Client: The target is a CSD domain-containing protein: MSEGTVKWFNKKKNFGFIESEGQEDIFFHGSKIVDHGFFGLQANDRVTFEVRDTPQGRQAVNVKVTGN

The starting nanobody, numbered sequentially along its chain, is: QVQLQESGGGLVQAGGSLRLSCTTSGFTTNNVWISWFRQAPGEEREFVGAILVSAGFIDYADSVKGRFTISRDNAKNTFYLQMNSLKTEDTAVYYCAKIDALRNYEDPRAVDYWGQGTQVTVSS

The two are predicted to dock like this:
Amino acid sequence: MSEGTVKWFNKKKNFGFIESEGQEDIFFHGSKIVDHGFFGLQANDRVTFEVRDTPQGRQAVNVKVTGN
Amino acid sequence: QVQLQESGGGLVQAGGSLRLSCTTSGFTTNNVWISWFRQAPGEEREFVGAILVSAGFIDYADSVKGRFTISRDNAKNTFYLQMNSLKTEDTAVYYCAKIDALRNYEDPRAVDYWGQGTQVTVSS
């Protein structure tokens, strides 16, 4: 379980990036969002996520907006 | 210095296949799109497809989806565009391009660096 902040999210193309302390920004696809806020995922939303790291690349999955 | 060099263009009959290569140097591929564009005579450059290298995420223009495939050689910073079921309307100069990950990878105006282009001609 990792924590980060949505750096930006492109609703039209359905992908975005999460920034985390001490780490490179990590890509996520909108299909991996489990819980987004009332108005959809937005820049600066705080999230929890899991890292899927494969030979093809590194992505965030199971992306959830923290409920505060 | 940043360089992108396309190769593999040529003449092919409709229904045929061709594989283009884009060899990159002078930059790290983290958080960049490698995008393919094409330009027919008298037309604007149009988006074909792109890969976000760090994530392995790939997107295609609707006009080529299912016919074109982007891949890469992990060891060589070389990117491929496999073009199958080619049509005469695919005739164009094909370019690879470097775009920052936070820019619109479909927009030619977002391109940092262009390759020189390689001609693909599809005959009927």
């Amino acid at each position: 379980m990792s924590e980060g902040t949505v750096k930006w999210f492109n609703k039209k193309k359905n992908f975005g990036f999460i920034e985390s302390e001490g780490q490179e920004d990590i890509f996520f696809h909108g299909s991996k969002i489990v819980d987004h806020g009332f108005f959809g995922l937005q820049a600066n939303d705080r999230v929890t996520f899991e890292v899927r790291d494969t030979p093809q690349g590194r992505q965030a999955v199971n992306v959830k907006v923290t409920g505060n | 210095q940043v360089q992108l060099q396309e190769s593999g263009g040529g003449l092919v009959q409709a229904g045929g296949s061709l594989r283009l290569s884009c060899t990159t140097s002078g930059f790290t591929t983290n958080n960049v799109w490698i995008s393919w564009f094409r330009q027919a005579p008298g037309e604007e450059r149009e988006f074909v497809g792109a890969i976000l290298v760090s994530a392995g995420f790939i997107d295609y223009a609707d006009s080529v989806k299912g016919r074109f495939t982007i891949s890469r050689d992990n060891a060589k910073n070389t990117f491929y565009l496999q073009m199958n079921s080619l049509k005469t309307e695919d005739t164009a100069v094909y370019y690879c391009a470097k775009i920052d990950a936070l820019r619109n990878y479909e927009d030619p105006r977002a391109v940092d660096y262009w390759g020189q282009g390689t001609q693909v001609t599809v005959s009927s």

Consultant: Every structure and binding effect here is a computational prediction, not a measurement.

Client: In the first trial, is the F57Y version a better binder than the starting design?

Consultant: Yes, it is predicted to be better, so it becomes the parent, the design that further mutations build on. In the binder's CDR2, Tyr57 rests against target Phe27 and His29, just as Phe57 does. It adds a hydroxyl to the ring, but no new contact explains the gain.

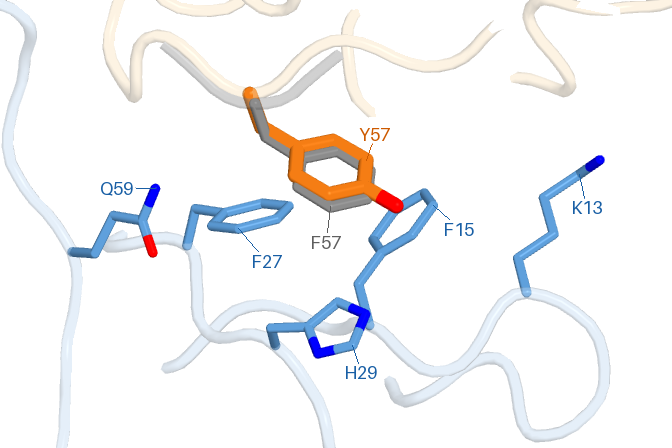
F57Y near target Phe27 and His29, with the old side chain gray, the new one orange and target residues blue. Dashes in these pictures mark polar contacts in a single prediction; a bond that most other predictions lack is treated as absent in the text.

Client: Does N104Y make the binder better or worse?

Consultant: Far worse, by prediction. Asn104 in CDR3 only grazes target Lys13, yet with tyrosine the binder has no reliable placement. A bulky ring may be hard to accommodate there.

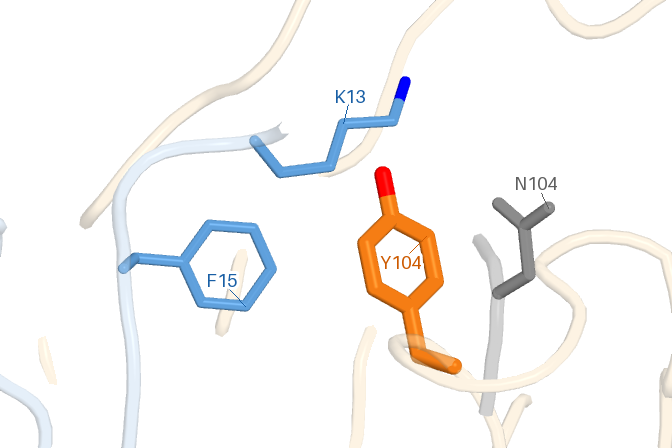
N104Y beside target Lys13 and Phe15.

Client: What is your verdict on N31G/N104Y?

Consultant: Very unfavourable; predicted binding drops sharply. Asn31 in CDR1 brushes target Glu24 and Asp25, and Asn104 brushes target Lys13, but the variant's contacts are uncertain. Glycine fails to rescue Tyr104, and its own effect is unclear.

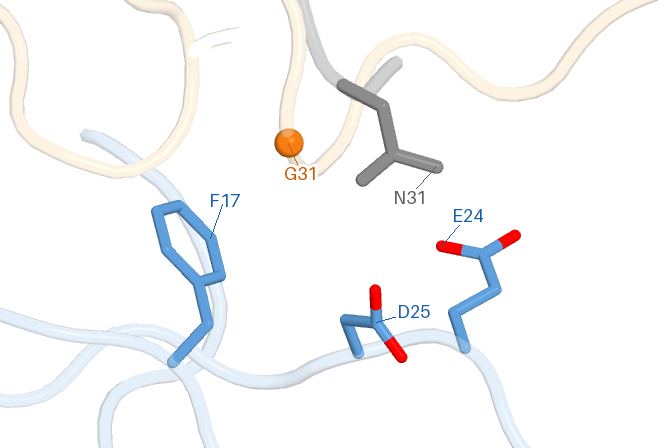
N31G near target Phe17, Glu24 and Asp25.

Client: Does W33Y/S54Y improve on the parent?

Consultant: No, it is modelled as much poorer, with no dependable binding arrangement. In the parent, Trp33 in CDR1 lies against target Phe15, while Ser54 in CDR2 hydrogen-bonds to target Arg58, backbone to backbone. Shrinking the first or enlarging the second could be responsible.

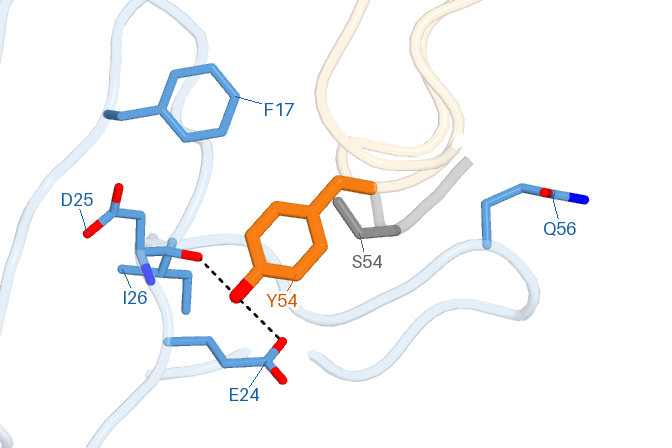
S54Y near target Phe17, Asp25 and Gln56.

Client: Does N104W/Y105F help or hurt?

Consultant: It hurts predicted binding badly, leaving the placement uncertain. The parent's Tyr105 in CDR3 leans on target Lys13 and Phe15. Losing its hydroxyl may matter, though another large ring at position 104 could be enough.

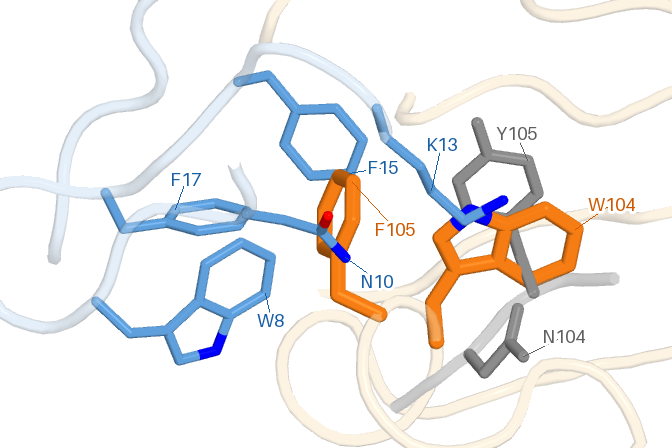
N104W/Y105F laid onto the parent's pose, near target Trp8, Lys13 and Phe15.

Client: How do you judge N104E?

Consultant: Unfavourable; predicted binding goes down. Glutamate might seem a good partner for target Lys13, which Asn104 lightly touches, but no trustworthy complex supports that pairing. The binder's Asp59 and Glu106 already pair with that lysine in the starting design, so another acid may be surplus.

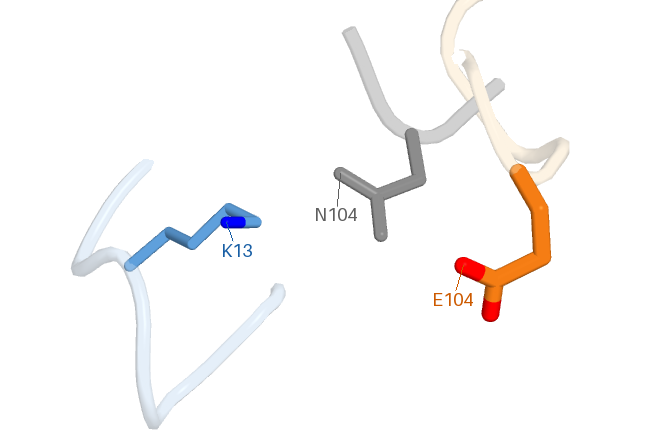
N104E beside target Lys13.

Client: Is Y57I/Y105Q a better binder than the parent?

Consultant: No, it is predicted to be far poorer, and its contacts cannot be assigned. The binder gives up one ring against target Phe27 and His29 and another against target Lys13 and Phe15. Isoleucine and glutamine probably cover this aromatic surface less well, though their effects cannot be separated.

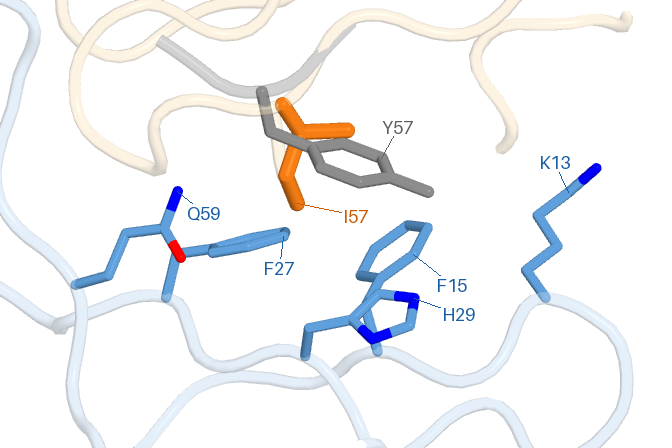
Y57I laid onto the parent's pose, near target Phe15, Phe27 and His29.

Client: Does T29S/V32F give a better or a worse binder?

Consultant: A better one in the prediction, and it becomes the parent. Neither CDR1 position holds a lasting target contact before or after, but the binder's Tyr57 now also reaches target Phe15. The pair may act indirectly by adjusting how the loops sit.

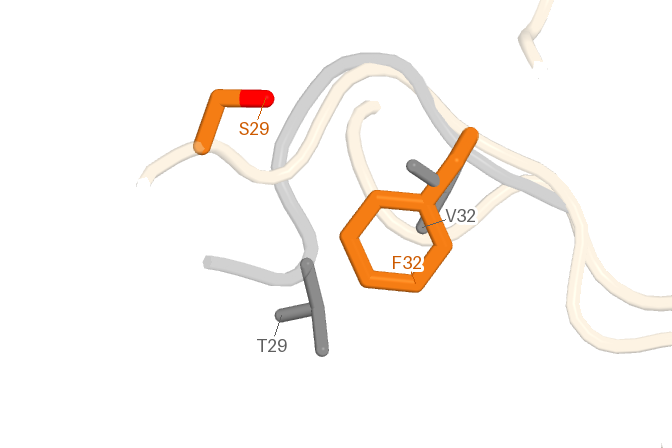
T29S/V32F, with the earlier binder laid onto the variant's pose and no target residue close enough to draw.

Client: What is your call on Y57W/L102I?

Consultant: Strongly unfavourable for computed binding. Trp57 keeps target Phe27 and His29 but loses Phe15. In CDR3, Leu102 touches target Lys7, Trp8 and Phe17, whereas Ile102 retains only Trp8. Both replacements are hydrophobic, which suggests that shape matters too.

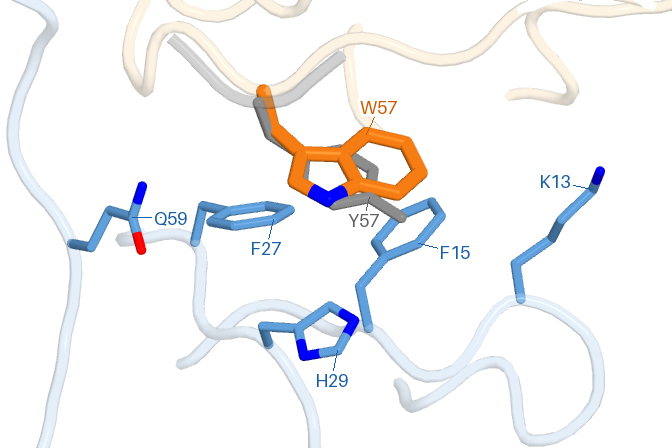
Y57W near target Phe15, Phe27 and His29.

Client: Does L52V/A55Y beat the parent?

Consultant: No, expected binding is much weaker, with no credible placement. In the parent's CDR2, Leu52 covers target Phe17 and Phe27, while Ala55 fits against target Phe27 and Gln59, with a backbone hydrogen bond to the latter. Valine may fall short, or tyrosine may be too big.

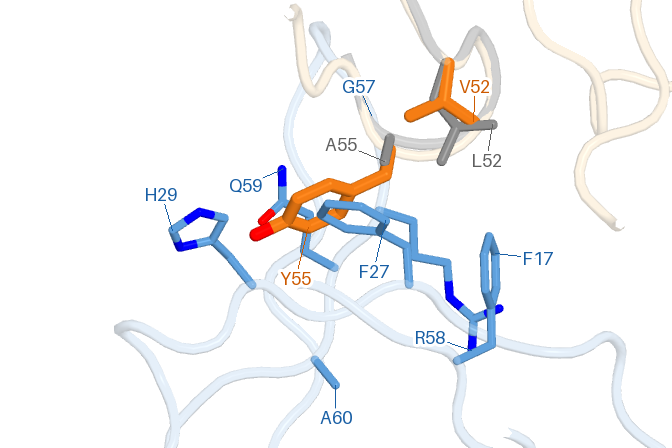
L52V/A55Y laid onto the parent's pose, near target Phe17, Phe27 and Gln59.

Client: Is the binder better or worse with Y57L/A101S?

Consultant: Far worse, as modelled, and its position on the target is unresolved. The parent's Tyr57 spans target Phe15, Phe27 and His29, and its Ala101 in CDR3 touches target Phe17. Losing the ring is a plausible cause, but this trial does not isolate it.

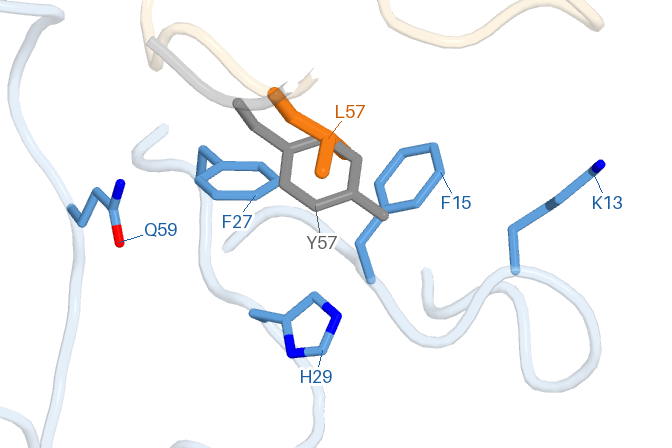
Y57L near target Phe15, Phe27 and His29.

Client: How would you rate L52I?

Consultant: Unfavourable; predicted binding falls. Ile52 keeps target Phe27 but loses Phe17, perhaps because branching nearer the backbone changes its reach. A new hydrogen bond from the binder's Asn31 to the backbone of target Asp25 does not compensate.

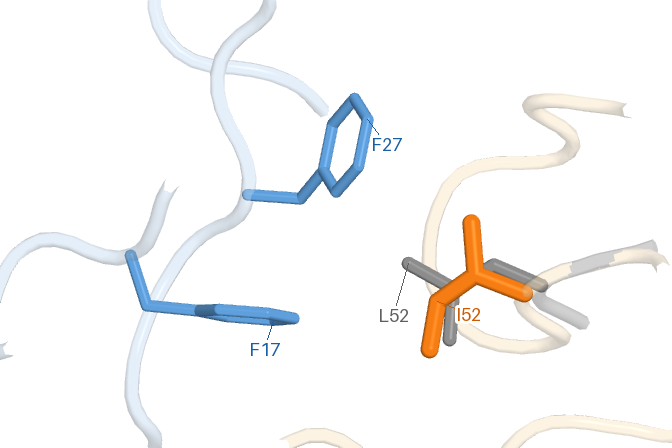
L52I beside target Phe17 and Phe27.

Client: Is W33Y/G56N an improvement?

Consultant: No, it is computed to bind much more poorly, without a settled arrangement. The parent's Trp33 meets target Phe15, and its Gly56 in CDR2 shares a backbone hydrogen bond with target Gln56. The smaller ring may cover less, or the loop may need glycine's flexibility.

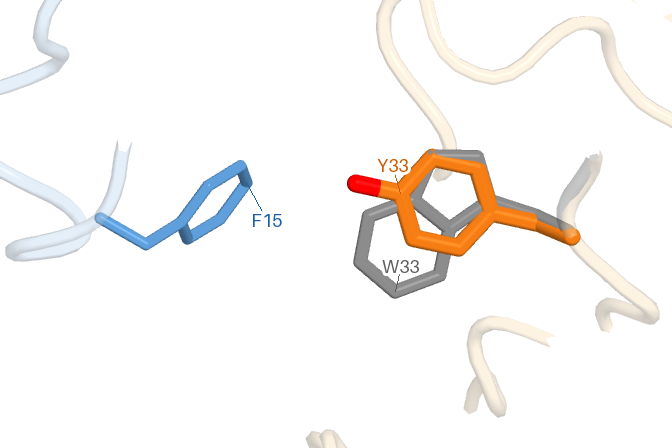
W33Y laid onto the parent's pose, beside target Phe15.

Client: Which way does S29R/I99T move the binder?

Consultant: Toward better predicted binding, and both mutations join the parent. Unlike serine, Arg29 reaches target Glu24, lying against it and forming a salt bridge. The binder's Asn31 also gains a hydrogen bond to the backbone of target Asp25. Position 99 in CDR3 has no persistent contact either way, but could contribute indirectly.

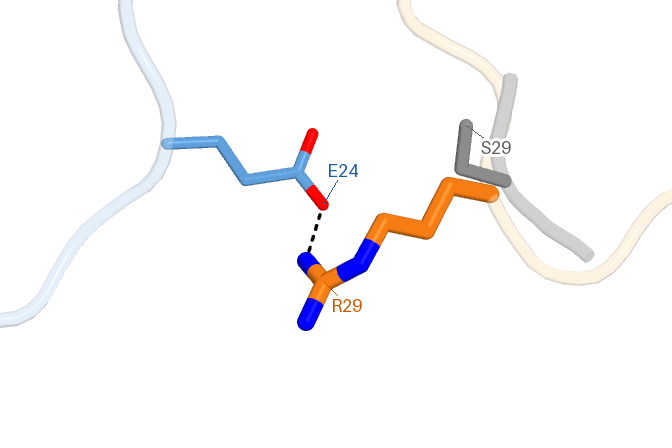
S29R beside target Glu24.

Client: What verdict does A55H get?

Consultant: Very unfavourable; modelled binding falls steeply, and no reliable complex forms. The binder's Ala55 nestles against target Phe27 and Gln59, where a ring probably lacks room. That also fits the variant containing A55Y.

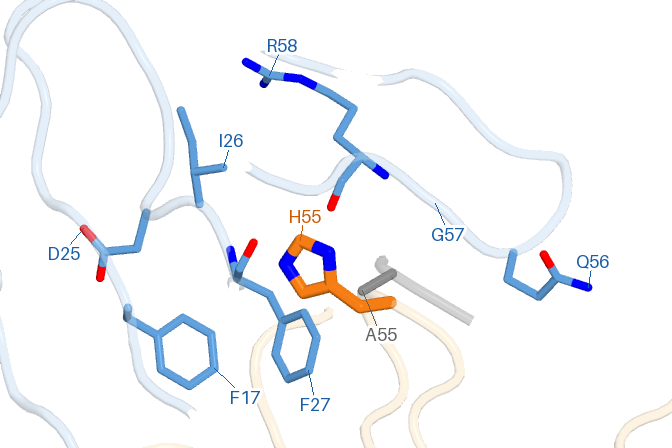
A55H near target Phe17, Phe27 and Arg58.

Client: Does R29S/R103G outperform the parent?

Consultant: No, they are predicted to be on par, so the parent stays. Ser29 loses the salt bridge and only skims target Glu24, while position 103 in CDR3 has no stable contact before or after. The bridge may matter little, unless Gly103 offsets its loss.

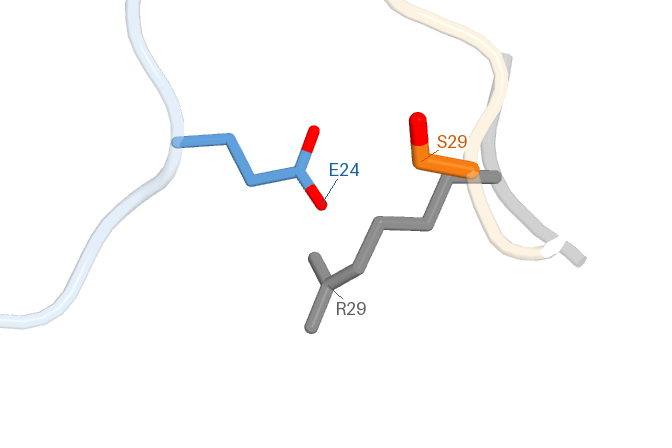
R29S beside target Glu24.

Client: Does I34M/Y57F strengthen or weaken binding?

Consultant: It weakens predicted binding. Phe57 keeps target Phe15, Phe27 and His29, and position 34 in CDR1 makes no consistent contact either way, but the binder's Arg29 stops resting against target Glu24. This agrees with the earlier preference for Tyr57, although Met34 may share the blame.

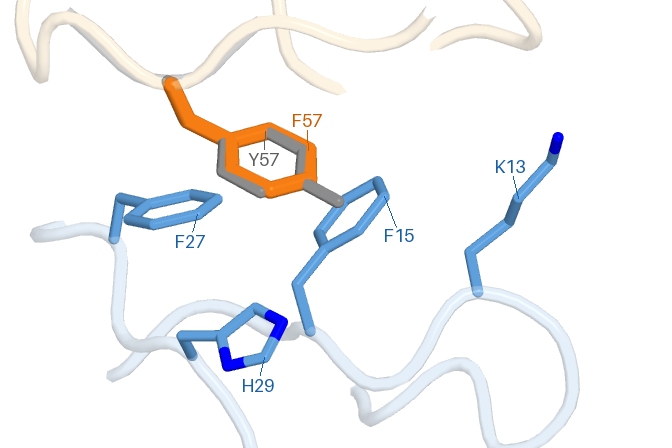
Y57F near target Phe15, Phe27 and His29.

Client: What is your assessment of A101S/D112N?

Consultant: Favourable; predicted binding rises, and both CDR3 mutations are kept. Ser101 gives up alanine's contact with target Phe17, and position 112 has no regular contact before or after. The binder's Arg103 now lies against target Trp8, a pairing that suits a cation and an aromatic ring. However, its Arg29 and Leu102 no longer press on target Glu24 and Lys7, respectively, and its Gly56 loses the bond to target Gln56, so contacts explain the gain only partly. Ser101 is tolerated here, which points to Leu57 as the problem in Y57L/A101S.

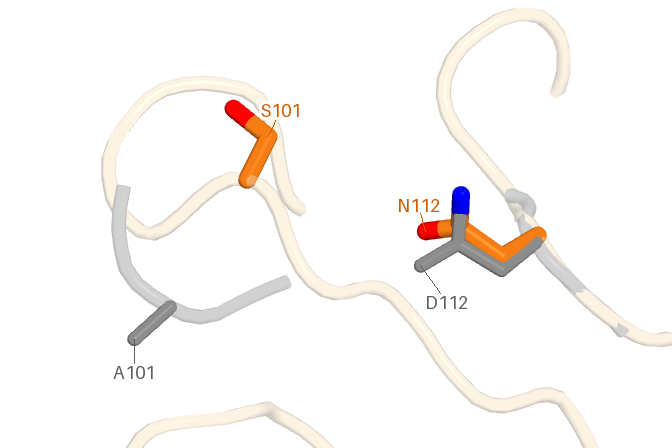
A101S/D112N, with the earlier binder laid onto the variant's pose and no target residue close enough to draw.

Client: Which design is best overall?

Consultant: The one carrying T29R/V32F/F57Y/I99T/A101S/D112N, which has a confidently modelled interface and is predicted to bind far better than the start: QVQLQESGGGLVQAGGSLRLSCTTSGFTRNNFWISWFRQAPGEEREFVGAILVSAGYIDYADSVKGRFTISRDNAKNTFYLQMNSLKTEDTAVYYCAKTDSLRNYEDPRAVNYWGQGTQVTVSS

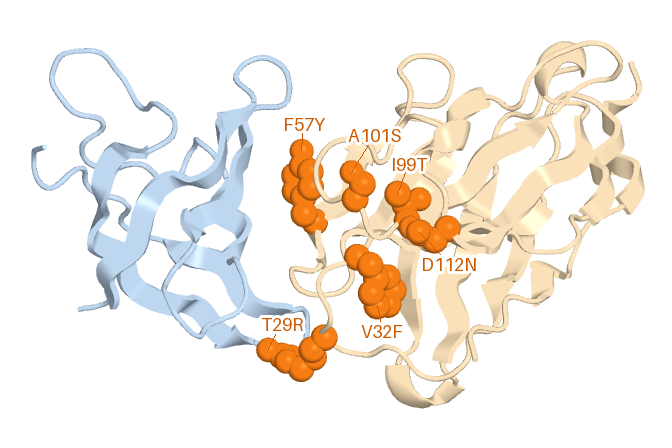
The final complex, with the target pale blue, the binder pale orange and side chains that differ from the start as orange spheres.

Client: What does this target want from a binder?

Consultant: The predictions favour close coverage of its exposed aromatic residues. In the binder, that means leucine at 52 on target Phe17 and Phe27, a small alanine at 55 by target Phe27 and Gln59, and tyrosine at 57 across target Phe15, Phe27 and His29. The binder's Trp33 and Tyr105 add rings against target Phe15, its Leu102 covers target Phe17, and its Arg103 meets target Trp8.

Polar contacts complete the interface. The binder's acidic Asp59 and Glu106 pair with target Lys13, and its Asn31 and Ser54 bond to the target backbone at Asp25 and Arg58. Its Arg29 ends up paired with target Asp53, though arginine may not be essential there.

The predictions disfavour rings at binder positions 55 and 104, glutamate at 104 and isoleucine at 52. Variants replacing Trp33, Tyr57, Leu102 or Tyr105 also lose, though always alongside a second mutation. Apart from F57Y, the gains come from paired mutations in CDR1 and CDR3 at positions with little direct contact.